Designing a nanobody against a Fusobacterium ASCH domain-containing protein

The target was an ASCH domain-containing protein from Fusobacterium, possibly a single domain of it: MENTKVKGLLLSWKPEVSVWDYEKVYSDIQNGKKVKTIGWRTRALQEVKIGMEVFIMKLGEEPKGIIAHGHVVKGPYLENETYYVDIEFDSIQNTNNEKEIISLAELKNKFKSKTWDSQGDAVGSYIDETILPELKEMWDELVKKDK

Its site combined strands and loops, mixing exposed backbone with hydrophobic and charged side chains. The binder was a nanobody, numbered here sequentially, which started as: EVQLLESGGGLVQAGDSLRLSCAASGRTSNIYAVGWFRQAPGKEREFVAAINWSGGTTYYADSVKGRFTISRDNAKNTVYLQMNSLKPEDTAIYYCAARTSRRVVPIKDASLYAYWGQGTQVTVSS

The predicted pose of the binder on its target:
């Protein structure tokens, strides 16, 4: 059996709590650019490594769900007692269109073993190997439909 | 370098209104957000409100929602905090702060605000 222990990283964004240049990332990706966000705050996650897949969960006001995908390009690194990762995004969806995201309700219904909506600003968690392949397939199908 | 100058503090009675101003000067094109923090005697400094410079999005602490309004005058590089329905527990030194960091962290995290004003006293008597 080939390596089956590949993890992903789930990061959260509440627009009413944390400032993220979402509009610029969205615009750049729509224009065919690969886009990097430098300094996404995480908790201490020692298994994070370059190339790890990242999903961004939008929380706060509706709609809630996974809105973006990318991978770690740097980190985890410590600055002034705070951990960060740098992310290169390859796909991002319109946060106001529930049909363009993987809803929080769908995630909770389909993957009951993981908590998807932990409280705390910019909380990071792993997406374990039993979930990640199917989640990526769901995302890829969603992104393909919008093209 | 960014310089911040607060004004508008004073002594008022409960139920009154005050408007605080924060005038920004220097390299103001680097500002990402401006926030108001306050510190009462013997207490930790706490977040009050903030405004994102590019999109104008506003943020409020739960204790002031519905009573305080933050706004910006682009022409004057000035941020205002309109404080209505003031309560004795609003008594504090109010600090304006500017954030140039674009890192993805909570807006209330004071460690990302590199520039601070000297503060202005607001006292609300019963």
């Amino acid at each position: 059996m080939e390596n089956t222990k590949v993890k992903g990283l789930l990061l959260s964004w509440k627009p009413e709590v944390s400032v993220w240049d979402y509009e610029k990332v969205y615009s750049d990706i729509q224009n065919g650019k690969k886009v990097k966000t430098i300094g996404w705050r995480t908790r201490a996650l020692q298994e994070v490594k370059i190339g790890m897949e990242v999903f961004i969960m939008k929380l706060g006001e509706e709609p809630k769900g996974i809105i973006a995908h990318g991978h770690v390009v740097k980190g985890p690194y410590l600055e002034n007692e705070t951990y960060y990762v740098d992310i290169e995004f390859d796909s991002i969806q319109n946060t106001n269109n529930e049909k363009e995201i993987i809803s929080l309700a769908e995630l909770k219904n389909k993957f009951k073993s993981k908590t998807w909506d932990s409280q705390g600003d910019a909380v990071g968690s792993y997406i374990d190997e039993t979930i990640l392949p199917e989640l990526k397939e769901m995302w890829d199908e969603l992104v393909k439909k919008d093209k | 370098e960014v310089q911040l100058l607060e004004s508008g503090g004073g002594l008022v009675q409960a139920g009154d209104s005050l408007r605080l101003s924060c005038a920004a000067s220097g390299r103001t094109s680097n500002i990402y957000a401006v926030g108001w923090f306050r510190q009462a005697p013997g207490k930790e400094r706490e977040f009050v409100a903030a405004i994102n410079w590019s999109g104008g999005t506003t943020y409020y602490a739960d204790s002031v929602k519905g009573r305080f309004t933050i706004s910006r005058d682009n022409a004057k590089n000035t941020v205002y905090l309109q404080m209505n329905s003031l309560k004795p527990e609003d008594t504090a030194i109010y600090y304006c702060a500017a954030r140039t960091s674009r890192r993805v962290v909570p807006i209330k995290d004071a460690s990302l605000y590199a520039y601070w004003g000297q503060g202005t006293q607001v006292t609300v008597s019963s």

The binder's CDR3 loop made backbone hydrogen bonds from V104 to target strand residues G39 and R41, and from I107 to target loop residue V17. Binder Y32 in CDR1 and Y59 in CDR2 met that same target loop, where binder R102 formed a salt bridge with target D21. All structures were computer models, and every outcome is a prediction drawn from them, not a measurement. Each round changed the best design so far, called the parent.

Round 1 tried R103→T/P106→A. Binder R103 had touched target G39 and Y84, hydrogen-bonded to Y77 and paired with E79, while the proline lay against target V17. The variant ranked far lower, with no reliable placement. Threonine was possibly too short to replace arginine's contacts.

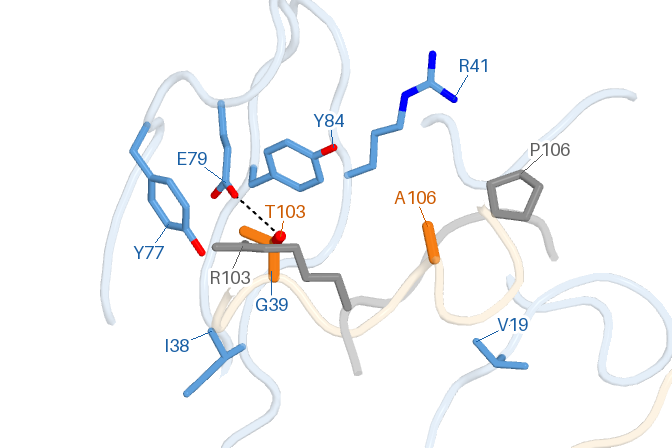
R103→T/P106→A is shown near target R41, E79 and Y84, with old side chains gray, new ones orange and target residues blue. Dashes in these pictures mark polar contacts in a single prediction; the text goes by what most predictions agree on, which may be fewer bonds.

Round 2 made G55→S/R103→Y/P106→L, replacing the same two residues and a CDR2 glycine without steady contact. Its rank was essentially unchanged. Tyrosine lay against target I38, G39, E79 and Y84 and hydrogen-bonded to E79, leucine kept target V17, and binder V105 gained a backbone bond to target V19. These gains may have merely offset the lost salt bridge and Y77 bond. The parent stayed.

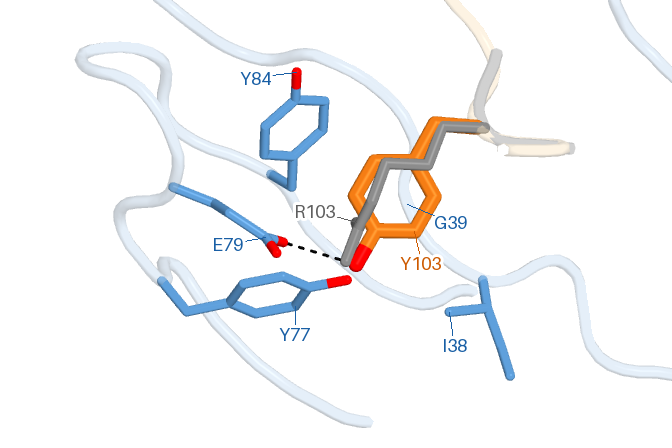
R103→Y is shown among target I38, G39, Y77, E79 and Y84.

In round 3, Y59→N/P106→K replaced a tyrosine touching target E16, V17 and V19, and the proline beside V17. The pair is expected to hurt greatly. No convincing complex emerged, perhaps because two polar replacements covered the target's valines poorly.

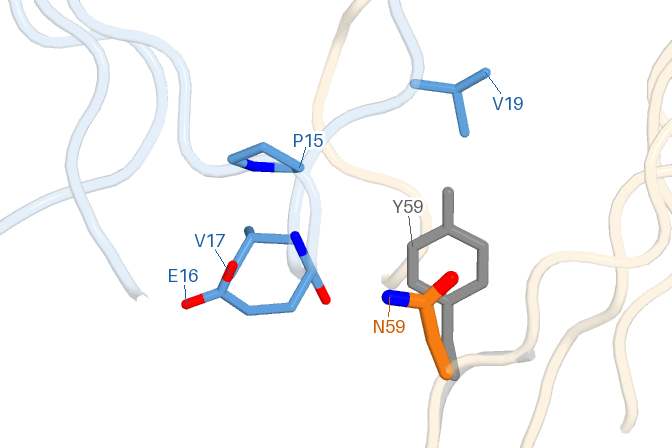
Y59→N is overlaid on the parent's pose near target E16, V17 and V19.

Round 4 combined R103→Y/V105→T, changing the arginine paired with target E79 and a valine resting on target R41. This design ranked higher and became the parent. Tyrosine repeated its round 2 contacts, while threonine touched target R41 and Y84 and bonded through its backbone to V19. Binder Y59 lost target V19, and binder P106 lost target V17. Since tyrosine had brought no net gain earlier, the small polar threonine may have mattered, though neither change was tested alone.

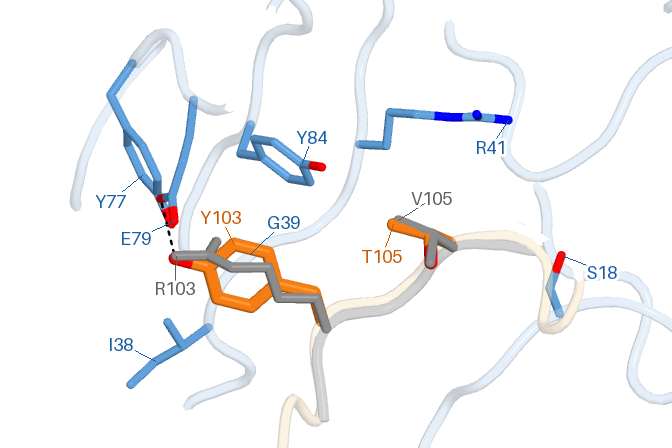
R103→Y/V105→T is shown with target R41, E79 and Y84.

Round 5 introduced R99→L/Y103→H, where the arginine had touched target V19 and the tyrosine had spanned the target's strands. The result ranked far lower and lacked a dependable pose. Histidine's smaller ring may have covered less, but losing arginine could also be responsible.

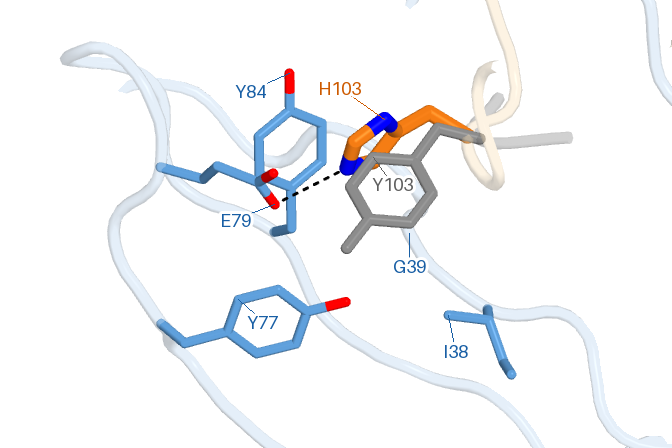
Y103→H is shown beside target I38, E79 and Y84.

Round 6 tested G55→S/P106→L/A110→E. Only the proline had a steady contact, by now target R41. The combination is expected to help, and all three changes were carried forward. Leucine reached target V17, D121 and A122, plausibly bridging two loops with its longer hydrophobic side chain. The other two made no steady contact. Leucine had also appeared in the neutral round 2, so any benefit may depend on its neighbors.

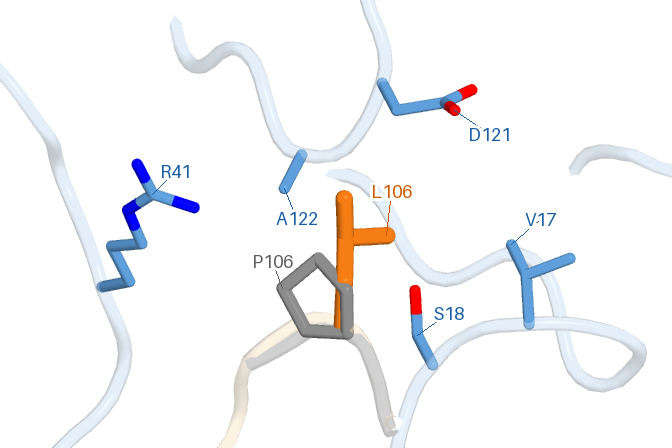
P106→L is shown with target V17, R41, D121 and A122.

Round 7 made Y32→L/T105→W. The tyrosine had touched target V19 and hydrogen-bonded to D21, and the threonine had met target R41 and Y84. The variant ranked far below the parent. Leucine made no steady contact, while tryptophan traded target Y84 for D121 and V123. Those additions apparently could not repay the losses.

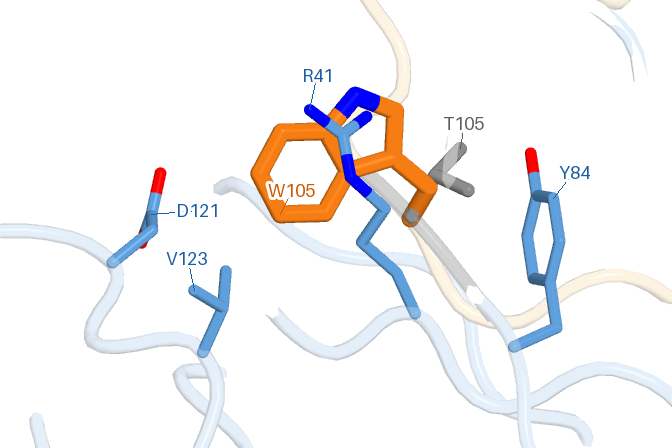
T105→W is shown among target R41, Y84, D121 and V123.

In round 8, Y32→F/V104→D/L106→I altered the tyrosine bonded to target D21, the valine against target W20 and W40, and the bridging leucine. These changes are expected to hurt badly. Modeling found no trustworthy pose, and placing a charge against two tryptophans was a likely cause.

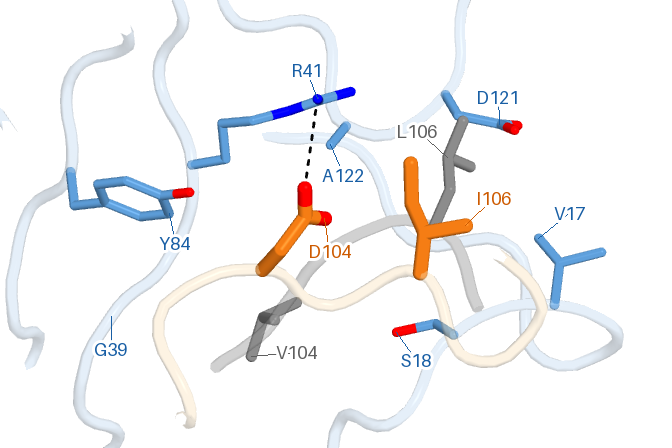
V104→D/L106→I is shown near target V17, G39, R41 and D121.

Round 9 tried Y59→R/I107→F. The tyrosine had lain on target E16 and V17, the isoleucine on target V19. This pair ranked much lower. Arginine bonded to the backbone of target P15 and phenylalanine touched target V17, S18 and V19, but binder Y32 lost target D21. The new residues may have shifted the fit along this loop.

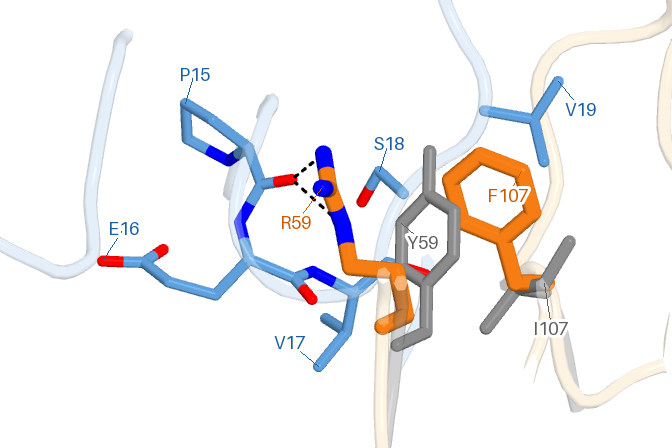
Y59→R/I107→F is shown along target P15 to V19.

Round 10 applied Y59→L/Y103→W/T105→N to residues whose target partners included E16, E79 and R41, respectively. It ranked far lower, and its placement was uncertain. Losing both tyrosines may have weakened two regions at once.

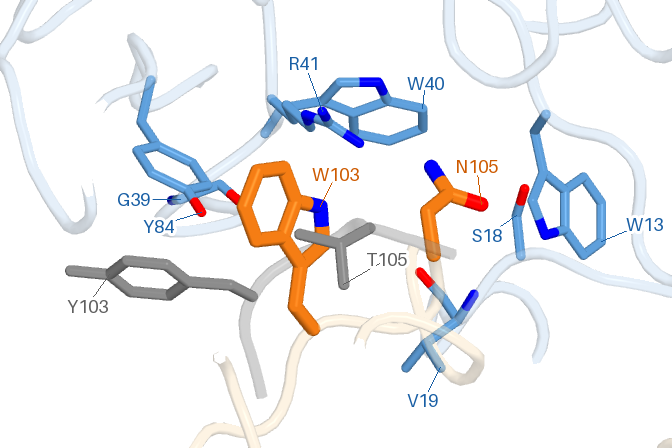
Y103→W/T105→N is overlaid on the parent's pose near target G39, R41 and Y84.

Round 11, S101→N/Y103→R/T105→V, changed a serine without steady contact and reverted two residues touching target Y84. The set is expected to hurt. Arginine recovered its original contacts but lacked target I38, and valine lost target Y84. This suggested that the broader packing of tyrosine and threonine outweighed a salt bridge.

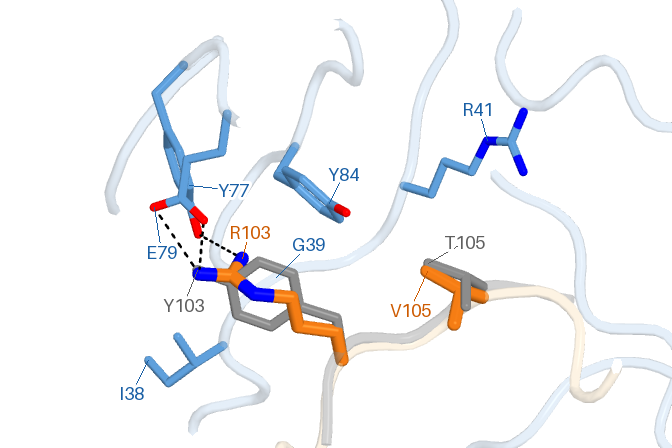
Y103→R/T105→V is shown with target R41, Y77, E79 and Y84.

Round 12 made Y59→N/I107→T, replacing side chains that covered target E16, V17 and V19. The design ranked far lower and had no settled pose. Smaller polar residues probably suited those valines poorly.

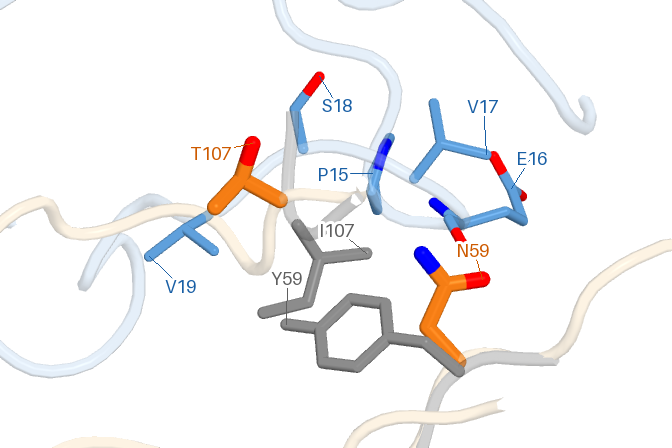
Y59→N/I107→T is overlaid on the parent's pose along target P15 to V19.

Round 13 revisited those contacts with Y59→F/I107→T. It too is expected to hurt greatly. Phenylalanine touched target E16 through V19, and threonine added a bond to the V17 backbone but no longer covered V19. Binder R102 lost its salt bridge and binder T105 its backbone bond, suggesting a disturbance that spread through CDR3.

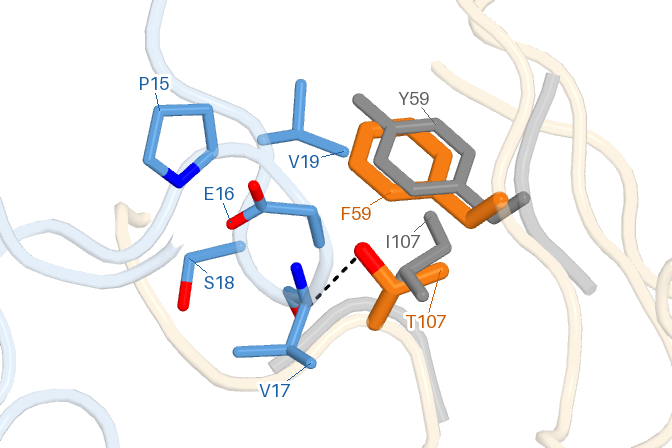
Y59→F/I107→T is shown beside target E16, V17, S18 and V19.

In round 14, Y59→F/T105→I removed hydroxyls from the tyrosine at target E16 and V17 and the threonine at target R41 and Y84. The variant ranked far lower. Phenylalanine added target V19 and isoleucine lost target Y84, modest differences that do not explain so large a drop.

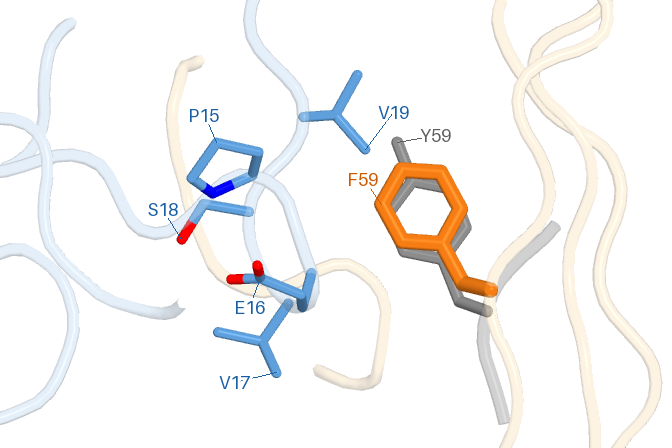
Y59→F is shown near target E16, V17 and V19.

Round 15 tested Y32→F/L106→W, at the tyrosine bonded to target D21 and the leucine between target V17, D121 and A122. It ranked lower. Phenylalanine, lacking a hydroxyl, kept only target V19. Tryptophan kept only target D121, perhaps being too bulky to sit between the loops.

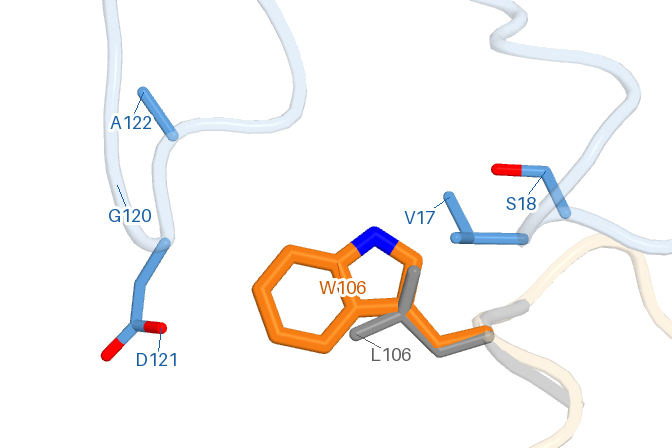
L106→W is shown with target V17, D121 and A122.

Round 16, Y32→F/V104→P/L106→F, changed those two positions plus the valine bonded to target G39 and R41. This is expected to hurt severely. Proline still touched the target's tryptophans but lost both backbone bonds, probably in part because it has no amide hydrogen. Contacts with target D21 from position 32, A122 from position 106, and R41 and Y84 from position 105 also disappeared.

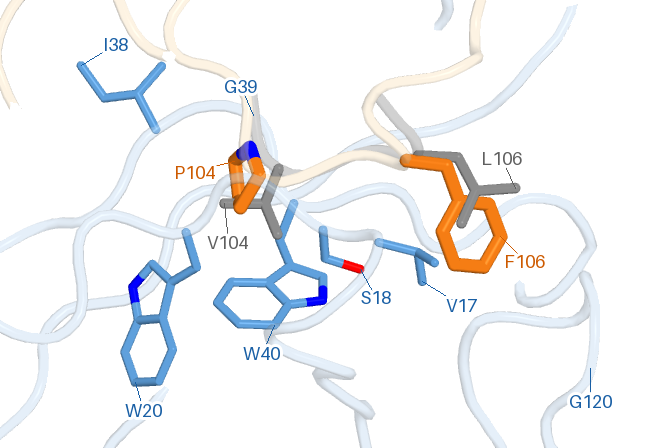
V104→P/L106→F is shown among target V17, W20, G39 and W40.

Round 17 introduced Y32→H/L106→D/L112→P, replacing the tyrosine at target V19 and D21, the bridging leucine, and a leucine grazing target N80 and Y84. It ranked below the parent. Histidine kept the D21 bond but lost V19, aspartate only brushed the loops, and proline made no steady contact. Repulsion from target D121 may have contributed, despite a new salt bridge between binder D109 and target R41.

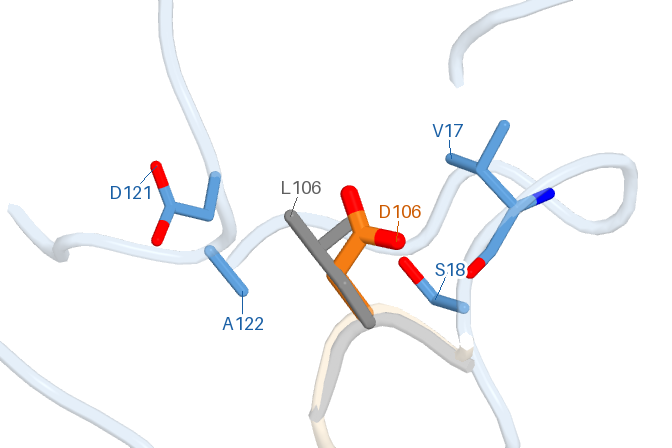
L106→D is shown near target V17, S18, D121 and A122.

Round 18 made Y32→K/Y103→W/T105→V, replacing the tyrosines bonded to target D21 and E79 and the threonine against target Y84. It ranked far lower, with no credible arrangement from which to separate the three effects.

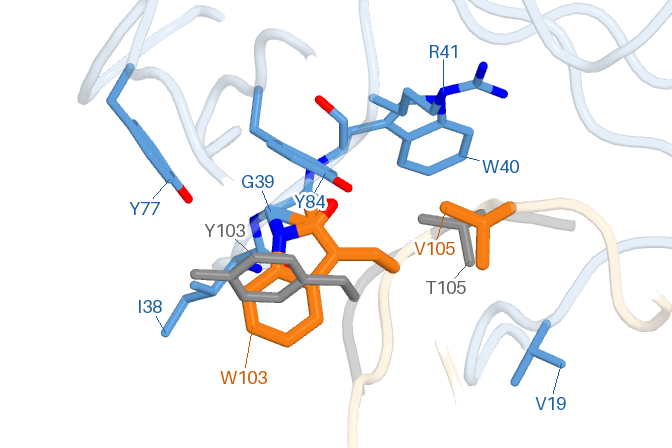
Y103→W/T105→V is shown with target G39, R41, Y77 and Y84.

The best design came from round 6 and carried G55→S/R103→Y/V105→T/P106→L/A110→E. It ranked far higher than the start, with moderate confidence in its predicted interface. Its sequence was: EVQLLESGGGLVQAGDSLRLSCAASGRTSNIYAVGWFRQAPGKEREFVAAINWSSGTTYYADSVKGRFTISRDNAKNTVYLQMNSLKPEDTAIYYCAARTSRYVTLIKDESLYAYWGQGTQVTVSS

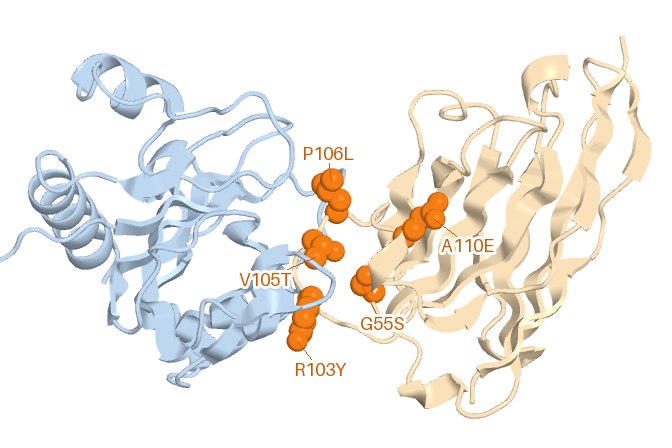
The whole complex is shown with the target pale blue, the binder pale orange and the changed side chains as orange spheres.

For this target, the predictions favored a CDR3 that bonds backbone to backbone through binder positions 104, 105 and 107. They preferred tyrosine at 103 across the strands, valine at 104 against the tryptophans, threonine at 105, leucine at 106 between the loops, and isoleucine at 107 on target V19. Binder Y32, Y59 and R102 held the target's E16 to D21 loop, while binder positions 55 and 110 had no evident contact role. Because changes always came in groups, each preference remains an inference. The models argued against charge or proline at 104, aromatic or charged residues at 106, polar or bulkier residues at 107, and replacing any of the three interface tyrosines, even with another ring.